# Side-chain swaps in an antibody Fv against a Paenibacillus monooxygenase

The target is an antibiotic biosynthesis monooxygenase from Paenibacillus, possibly a single domain of it. The site combines helical surface with neighboring loops and strands.

Target sequence: MYIEMLTIVVQEGFAEQVAARFTAPAEVEKAEGFLDLSVMAKRPSKGEQEVIVMIRWSSEAHWKAWEVSEPHLEGHRRERERGKPPFVVSSKSAVYAVHATKGPAGAE

Starting Fv: VH: QVQLVQSGAEVKKPGSSVKVSCKASGYTFSTSLLHWVRQAPGQGLEWIGYILPLYDITEYNQNFKDKATITADESTNTAYMELSSLRSEDTAFYFCARLGNYHAYWGQGTTVTVSS VL: DIQLTQSPSSLSASVGDRVTMSCKSSQSFSSVPNGDRFLAWYQQKPGKAPKLLIYWGSKLASGVPSRFSGSGSGTDFTLTISSLQPEDIATYYCHQSLSGYTFGGGTKLEIK

Co-folded model of the target and the binder:
Amino acid sequence: MYIEMLTIVVQEGFAEQVAARFTAPAEVEKAEGFLDLSVMAKRPSKGEQEVIVMIRWSSEAHWKAWEVSEPHLEGHRRERERGKPPFVVSSKSAVYAVHATKGPAGAE
Amino acid sequence: QVQLVQSGAEVKKPGSSVKVSCKASGYTFSTSLLHWVRQAPGQGLEWIGYILPLYDITEYNQNFKDKATITADESTNTAYMELSSLRSEDTAFYFCARLGNYHAYWGQGTTVTVSS
Amino acid sequence: DIQLTQSPSSLSASVGDRVTMSCKSSQSFSSVPNGDRFLAWYQQKPGKAPKLLIYWGSKLASGVPSRFSGSGSGTDFTLTISSLQPEDIATYYCHQSLSGYTFGGGTKLEIK
Repeated sequence: MYIEMLTIVVQEGFAEQVAARFTAPAEVEKAEGFLDLSVMAKRPSKGEQEVIVMIRWSSEAHWKAWEVSEPHLEGHRRERERGKPPFVVSSKSAVYAVHATKGPAGAE
Repeated sequence: QVQLVQSGAEVKKPGSSVKVSCKASGYTFSTSLLHWVRQAPGQGLEWIGYILPLYDITEYNQNFKDKATITADESTNTAYMELSSLRSEDTAFYFCARLGNYHAYWGQGTTVTVSS
Repeated sequence: DIQLTQSPSSLSASVGDRVTMSCKSSQSFSSVPNGDRFLAWYQQKPGKAPKLLIYWGSKLASGVPSRFSGSGSGTDFTLTISSLQPEDIATYYCHQSLSGYTFGGGTKLEIK
């Protein structure tokens, strides 16, 4: 399992707008190896709020295939044309290989 | 229209090797995973492995790790699967496939027969 | 690796019948959030390549008739044909991609 995390810092009060952008139907949901996408918001601090978009992939290879895919590149081009929303303070991404996972006890 | 066109049937002797080709069209070959799957006579489907051509990344079913080698030629949009040290148990129908979440595309299959 | 056991191995039914078949996994798909999304169903007719029917446990693939449906979670999954048609005669395979790639042994569907 391979995890992509987007960390997006917004002005306080705008976390729902980030969530709405990522919960609409998207091409990423059709990609081989896509598991799920979660949008998480940290409690606001000093007028800002951290939002994490976490995308789970079956493997690094599946994530790499998505990263270079035409639907993904098309999506980036559209975002560049639209520009950053004025309420976005910063954004960064990181990727993680999952070394261990535990399930719920007694899962059948 | 995505198409996967495989090479023709092969008859081989035990101990030899075979290389099956899969020519892709109608999509971007280099950036999509391409899988190989076999089906022995009267049996179910068995996954062999995949390749991501752009990065030459492969993953294999553990049962095929020392049997199969998957490669790709981006200049011809063609994937290959080589089976080594052929045994009669390797007699099967071999497919290449794209196993996406909405669309799946399969080659027509290639029969490999291993007999003395 | 996850093993998939399909039952029955063969099934006989009449045109118009409601048909169900089972796929049971050796490990729970609930061990991963939305893990049931790694289960798919394929249809294969003799001499033909398999055809995707159901992905994400329950979603219809492109061009698949609505009489097909997939359900289940955890270790137990079901393919249902609400009203059997003559063209549905095939072998049906469940498939998982949660840990590697594994196919079930198949359920062969025949007309009575």

All structures and binding changes are computed, and none has been checked by experiment. Numbering is sequential along each chain, and binder residues are marked VH or VL.

In the starting model, CDR-H1 and CDR-H2 cover the target helix bearing A61, H62, K64, A65 and V68. VH H35 and VL Y101 hydrogen-bond to target E32, and CDR-L1 lies against target L35 and D36. Each variant is made from the best design so far, called the template, and compared with it.

## VL V32->I, G57->A and S97->N

Together, VL V32->I, G57->A and S97->N, one in each light-chain CDR, are computed to be favorable. VL residue 32 moves from target M1 to L35, a suitable partner for isoleucine. VL N97 grazes target E32 as well as S58, and VL residue 57 still has no stable contact.

Elsewhere, VL F38 gains packing with target F34, while contacts with target K30, D36 and R56 are lost. No swap can be credited alone, and all three enter the template.

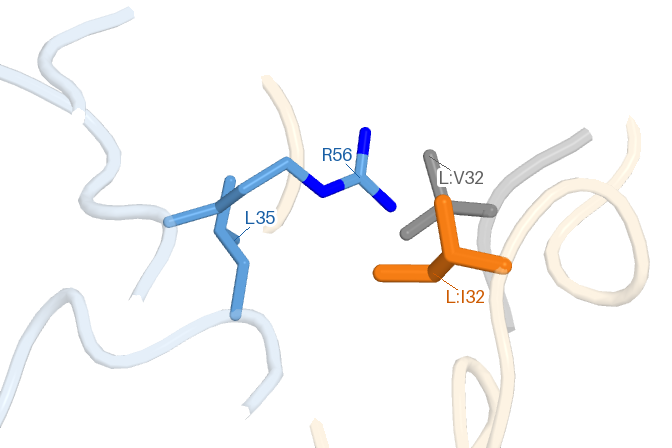
VL V32->I near target L35 and R56, with the old binder overlaid on the new pose, the old side chain gray, the new one orange and target residues blue. Only one of the repeated predictions is pictured each time, with dashes for its possible hydrogen bonds; the description keeps to bonds found in a majority of the models.

## VH I57->F

Predicted affinity decreases sharply with VH I57->F in CDR-H2. The isoleucine rests against target K64, whereas the variant cannot be placed reliably. A rigid aromatic ring may be too bulky beside the helix.

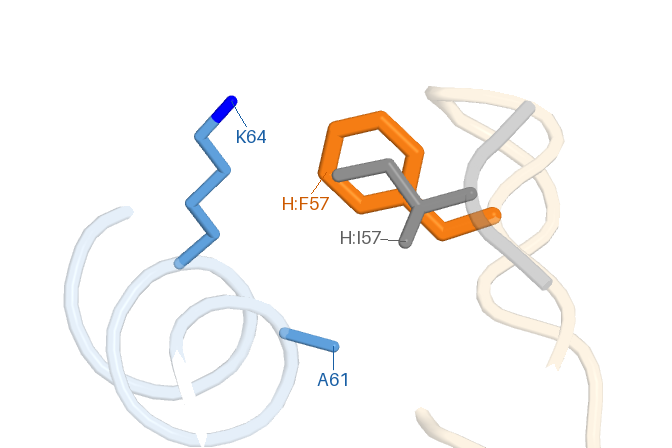
VH I57->F beside target A61 and K64.

## VH L33->T and I57->L

Pairing VH L33->T in CDR-H1 with VH I57->L is expected to hurt greatly. In the template, VH L33 packs against target E32 and H62, and VH I57 against target K64. No dependable pose emerges. The shorter, polar threonine may fail to replace leucine's packing, although this pair does not separate the two effects.

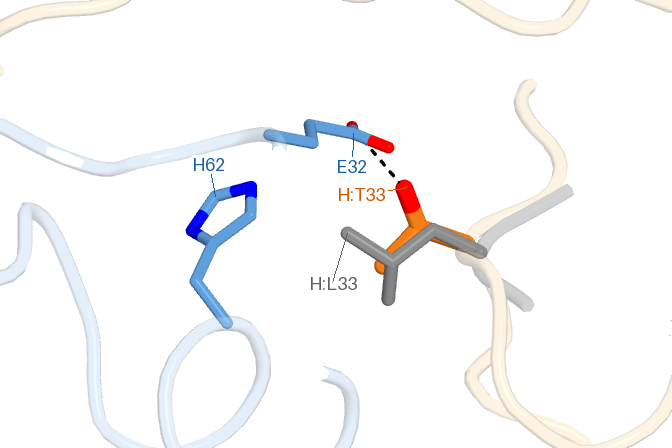
VH L33->T with target E32 and H62.

## VH L33->V, L54->Y and G100->N

The variant carrying VH L33->V, L54->Y and G100->N, spread over the heavy-chain CDRs, is predicted to bind far worse. It alters the leucine over target E32 and H62, another on target V68, and a glycine that skims target E32. Its pose is uncertain, so lost packing and new crowding are both possible.

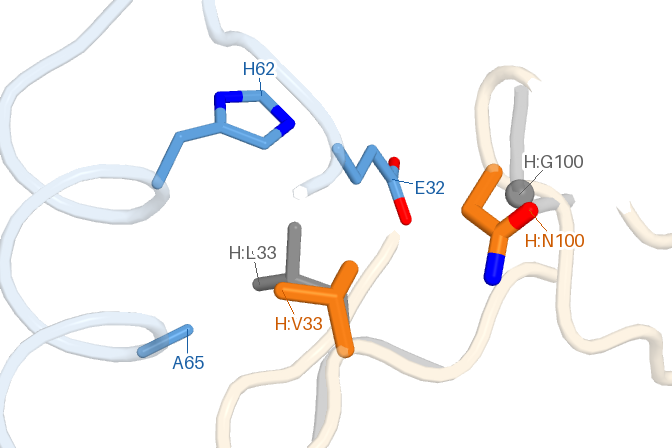
VH L33->V and G100->N around target E32, H62 and A65.

## VH L33->V

On its own, VH L33->V is predicted to be strongly deleterious, and the complex is again poorly defined. Valine remains hydrophobic but is shorter and branches nearer the backbone. Packing against target E32 and H62 therefore seems to depend on leucine's reach and shape. This swap could account for the preceding result by itself.

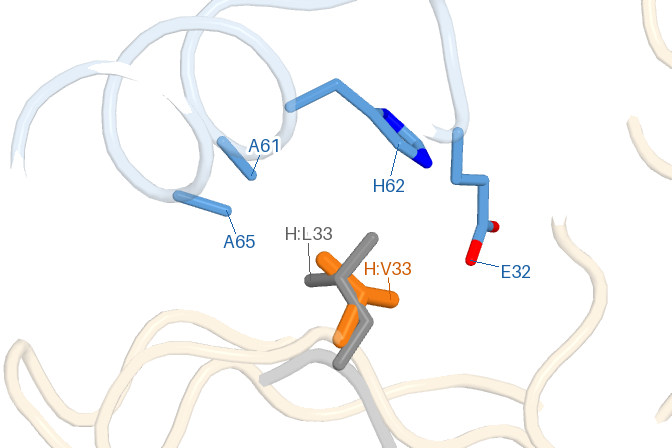
VH L33->V facing target E32, A61, H62 and A65.

## VH Y102->F and VL S99->D

VH Y102->F in CDR-H3 with VL S99->D in CDR-L3 is predicted to be roughly neutral. Either ring lies against target K30, suggesting that the hydroxyl is dispensable. Neither side chain at VL 99 engages the target consistently. VH I57 adds contact with target A61, but the template stays unchanged.

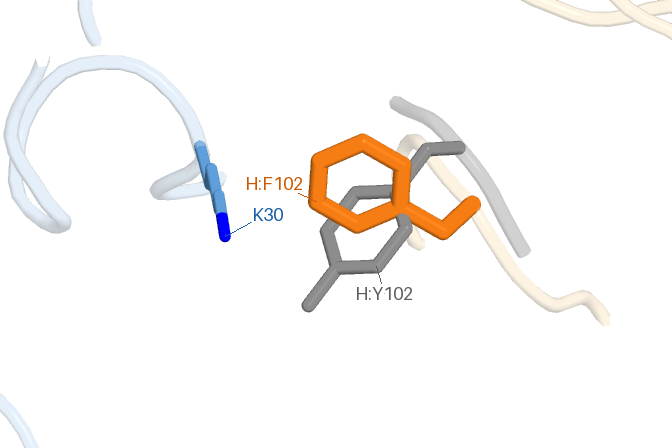
VH Y102->F next to target K30.

## VH Y55->R

The CDR-H2 swap VH Y55->R is computed to be highly unfavorable. Tyrosine covers target K64 and V68, and the arginine variant has no reliable placement. Replacing a broad ring with a positive charge beside a lysine plausibly costs packing and adds repulsion.

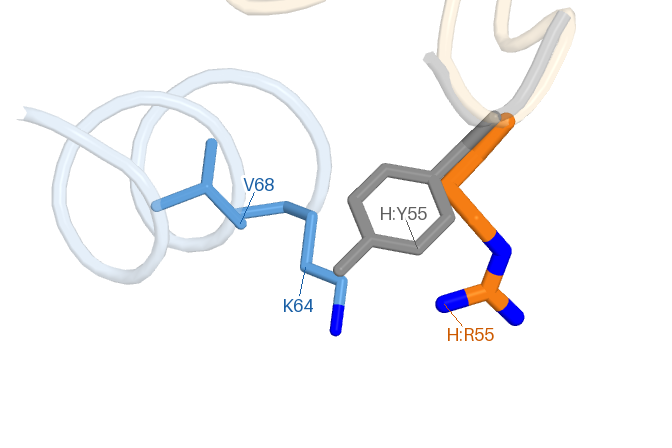
VH Y55->R alongside target K64 and V68.

## VH L33->N and VL P33->Q

With VH L33->N and the CDR-L1 swap VL P33->Q, predicted affinity decreases steeply. The leucine packs against target E32 and H62, while the proline only brushes target L35 and D36. The new contacts cannot be assigned. Losing leucine is the likelier cause, given the valine result, but removing proline could also loosen its loop.

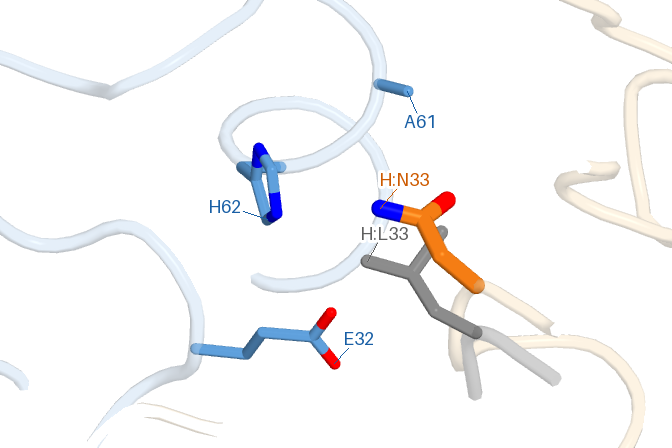
VH L33->N near target E32, A61 and H62.

## VH L33->W, VH Y50->F and VL I32->F

The combination of VH L33->W, VH Y50->F and VL I32->F is predicted to bind worse. It removes the CDR-H2 hydroxyl that bonds to target S59 and enlarges the side chains facing target E32, H62 and L35. Crowding is plausible, but no trustworthy pose is available to show it.

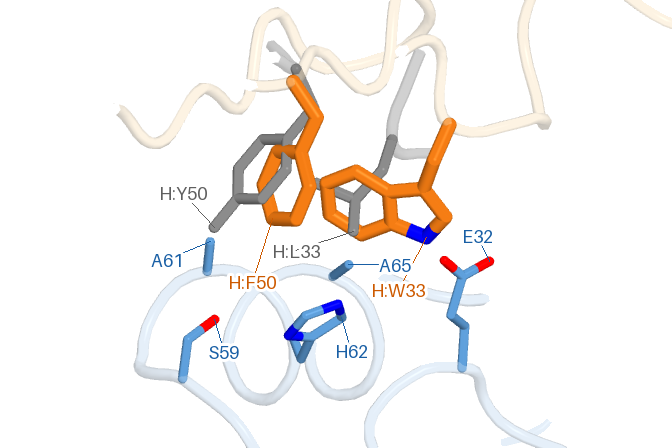
VH L33->W and Y50->F among target E32, S59, A61, H62 and A65.

## VH T31->D, L52->T and L54->V

VH T31->D in CDR-H1, with VH L52->T and L54->V in CDR-H2, is expected to hurt severely. In the template, VH T31 and L54 meet target V68, and VH L52 spans target A61, K64 and A65. The variant's placement is unresolved. Added charge and shorter side chains probably suit this largely nonpolar helix face poorly.

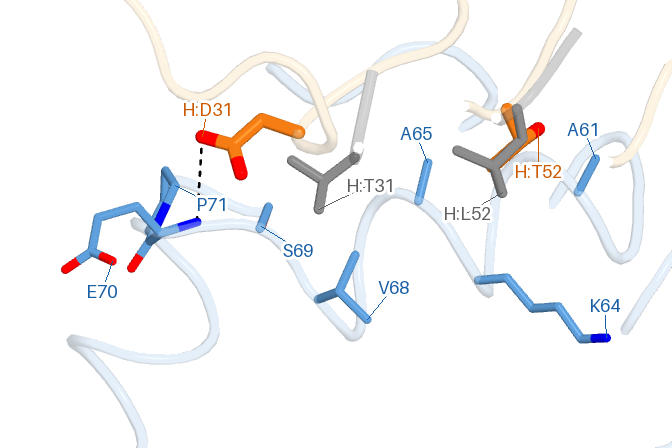
VH T31->D and L52->T along target A61, K64, A65 and V68.

## VH Y50->L

Predicted affinity increases with VH Y50->L in CDR-H2. Tyrosine hydrogen-bonds to target S59 and packs against target A61 and H62, whereas leucine makes only glancing contact with the latter two. However, VH L33 now also reaches target A61 and A65, and VH I57 gains target A61, while VH Y102 eases off target K30.

The smaller side chain may let its neighbors settle onto the helix, outweighing the lost hydrogen bond. This variant becomes the template.

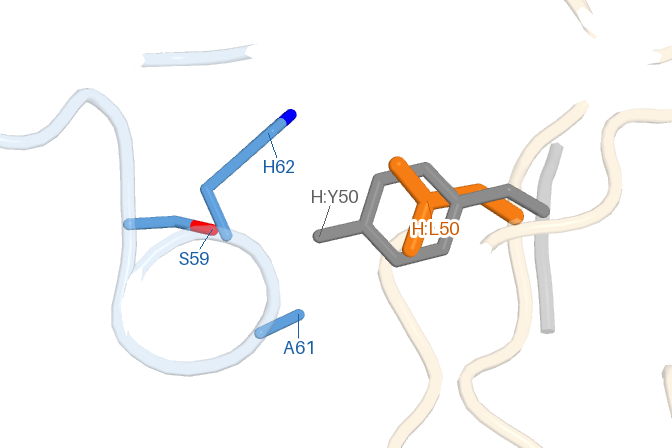
VH Y50->L opposite target S59, A61 and H62.

## VH L54->Y, VH E59->Q and VL Y101->K

Combining VH L54->Y and E59->Q in CDR-H2 with VL Y101->K in CDR-L3 is computed to be very unfavorable. Beforehand, VH L54 grazes target V68, VH E59 bonds to target S59, and VL Y101 bonds to target E32 and H62. Losing that tyrosine bridge may matter, but the uncertain pose leaves the cause open.

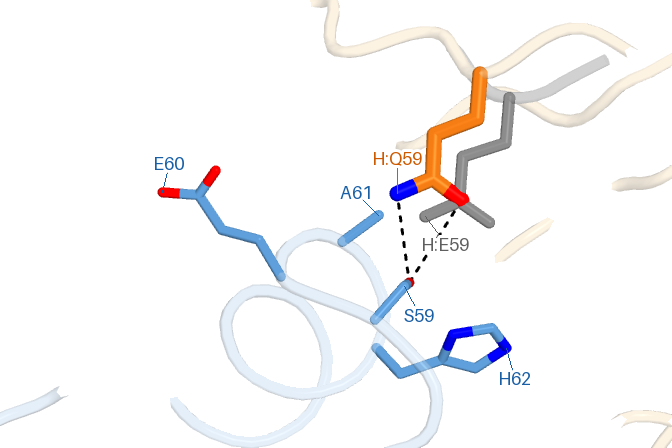
VH E59->Q near target S59, E60, A61 and H62.

## VH L50->Y, VH I57->M and VL N97->S

Two reversions, VH L50->Y and VL N97->S, together with VH I57->M are predicted to be deleterious. Tyrosine recovers its bond to target S59, methionine extends to target E60, and serine gives up a faint contact with target E32.

Meanwhile, VH L33 loses target A61 and A65, and VH E59 loses its bond to target S59. This supports the inference that tyrosine at VH 50 holds VH L33 away from the helix.

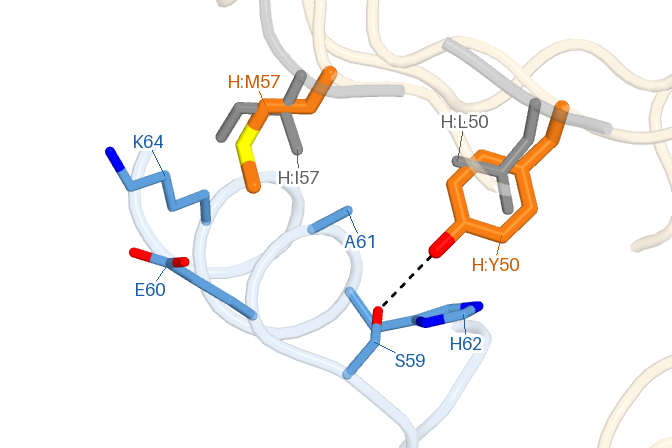
VH I57->M and L50->Y with target S59, E60, A61, H62 and K64.

## VH T31->W and N101->K

VH T31->W with the CDR-H3 swap VH N101->K is predicted to bind much worse. Tryptophan keeps threonine's contact with target V68, while lysine trades asparagine's bond to the target A31 backbone for one to the target F34 backbone. These contacts do not explain so large a loss, though a positive charge near target K30 could contribute.

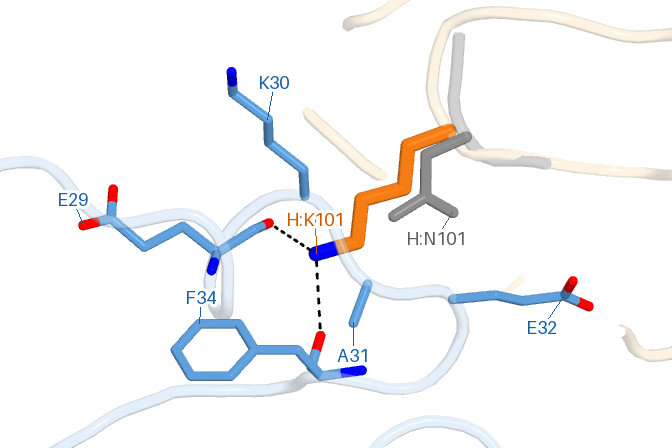
VH N101->K beside target E29, K30, A31, E32 and F34.

## VL Y101->I

The single swap VL Y101->I is expected to hurt. Tyrosine bonds to target E32 and H62 and packs against the histidine, which isoleucine merely skims. New hydrogen bonds from VH E59 to target A61 and from VL N97 to target S58 apparently do not compensate. The position seems to need tyrosine's combination of ring and hydroxyl.

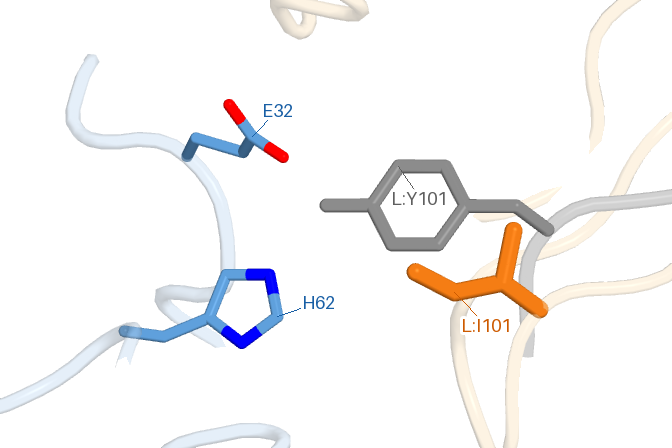
VL Y101->I facing target E32 and H62.

## VH L99->R, N101->L and Y102->F

Predicted affinity decreases when CDR-H3 carries VH L99->R, N101->L and Y102->F. Arginine, like the leucine before it, only brushes target E32, with no salt bridge evident. VH L101 replaces the bond to the target A31 backbone with packing against target K30, and VH F102 has no lasting contact. The lost bond may contribute, even though VL R37 gains one to the target L35 backbone.

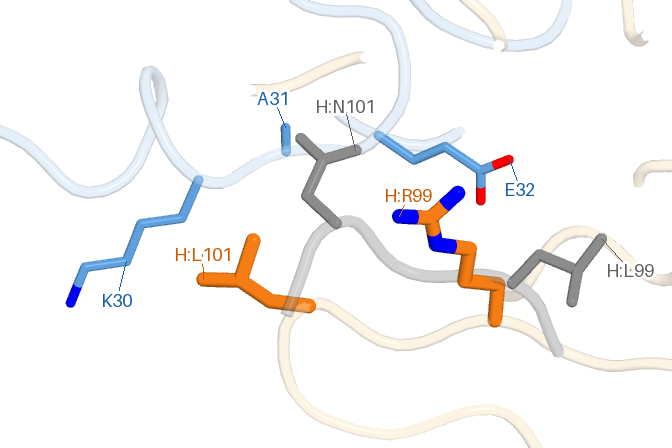
VH N101->L and L99->R near target K30, A31 and E32.

## VH L33->F, VH L99->Y and VL F38->V

Jointly, VH L33->F, VH L99->Y and the CDR-L1 swap VL F38->V are predicted to be strongly deleterious. VH F33 keeps leucine's partners and VH Y99 stays marginal, but VH H35 loses its bond to target E32 and VH I57 leaves target A61. VL V38 retains little of the ring's contact with target L35. Crowding around the glutamate and thinner strand packing are both plausible causes.

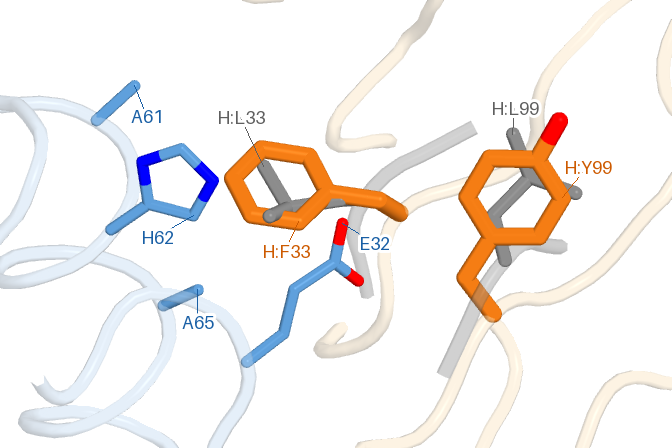
VH L33->F and L99->Y around target E32, A61, H62 and A65.

## VH I57->L and Y102->Q

VH I57->L with VH Y102->Q is expected to help. Packing at VH 57 shifts from target A61 and K64 to target E60 and A61, while glutamine, like tyrosine, only grazes target K30. Neither swap is isolated, and both are kept. The result suggests that the earlier loss involving VH I57->L came from VH L33->T, although the template has since changed.

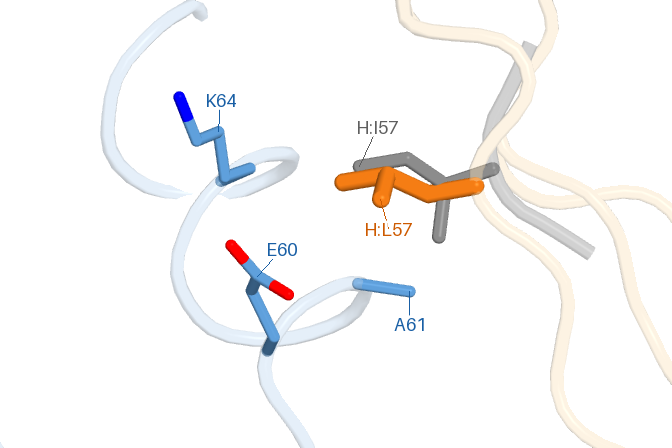
VH I57->L against target E60, A61 and K64.

## The final design

This last variant is the best overall and is predicted to bind far better than the starting Fv, with moderate confidence in its modelled interface. It carries VH Y50->L, I57->L and Y102->Q, plus VL V32->I, G57->A and S97->N.

Final Fv: VH: QVQLVQSGAEVKKPGSSVKVSCKASGYTFSTSLLHWVRQAPGQGLEWIGLILPLYDLTEYNQNFKDKATITADESTNTAYMELSSLRSEDTAFYFCARLGNQHAYWGQGTTVTVSS VL: DIQLTQSPSSLSASVGDRVTMSCKSSQSFSSIPNGDRFLAWYQQKPGKAPKLLIYWASKLASGVPSRFSGSGSGTDFTLTISSLQPEDIATYYCHQNLSGYTFGGGTKLEIK

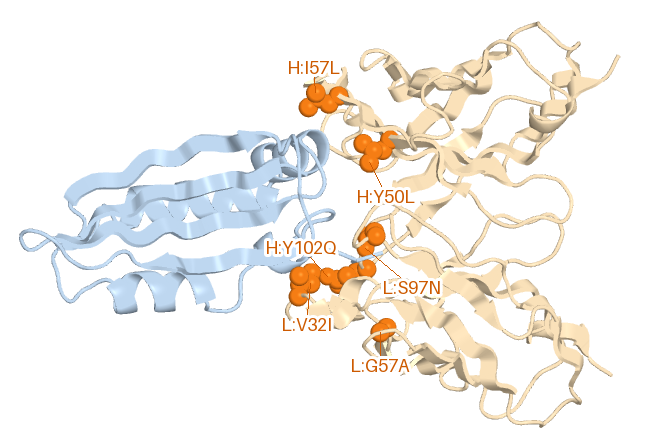
The final complex, with the target pale blue, the binder pale orange and side chains that differ from the start as orange spheres.

## What the target wants from a binder

The predictions favor closely fitted nonpolar packing along the target helix from E60 to V68. Leucine at VH 33 is central, and every variant replacing it is predicted to bind worse. VH T31, L52, L54 and Y55 cover the helix further along. Leucine is preferred to tyrosine at VH 50, and leucine or isoleucine suits VH 57.

Beside this patch, the models favor keeping specific hydrogen bonds: VH H35 to target E32, VL Y101 to target E32 and H62, and VH N101 to the backbone of target K30 and A31. VL F38 supplies a ring against target L35.

The clearest changes to avoid, each computed to be unfavorable alone, are valine at VH 33, arginine at VH 55, phenylalanine at VH 57 and isoleucine at VL 101. Combined swaps argue more tentatively against making the helix-facing patch more polar, adding bulk around target E32 or replacing VH N101.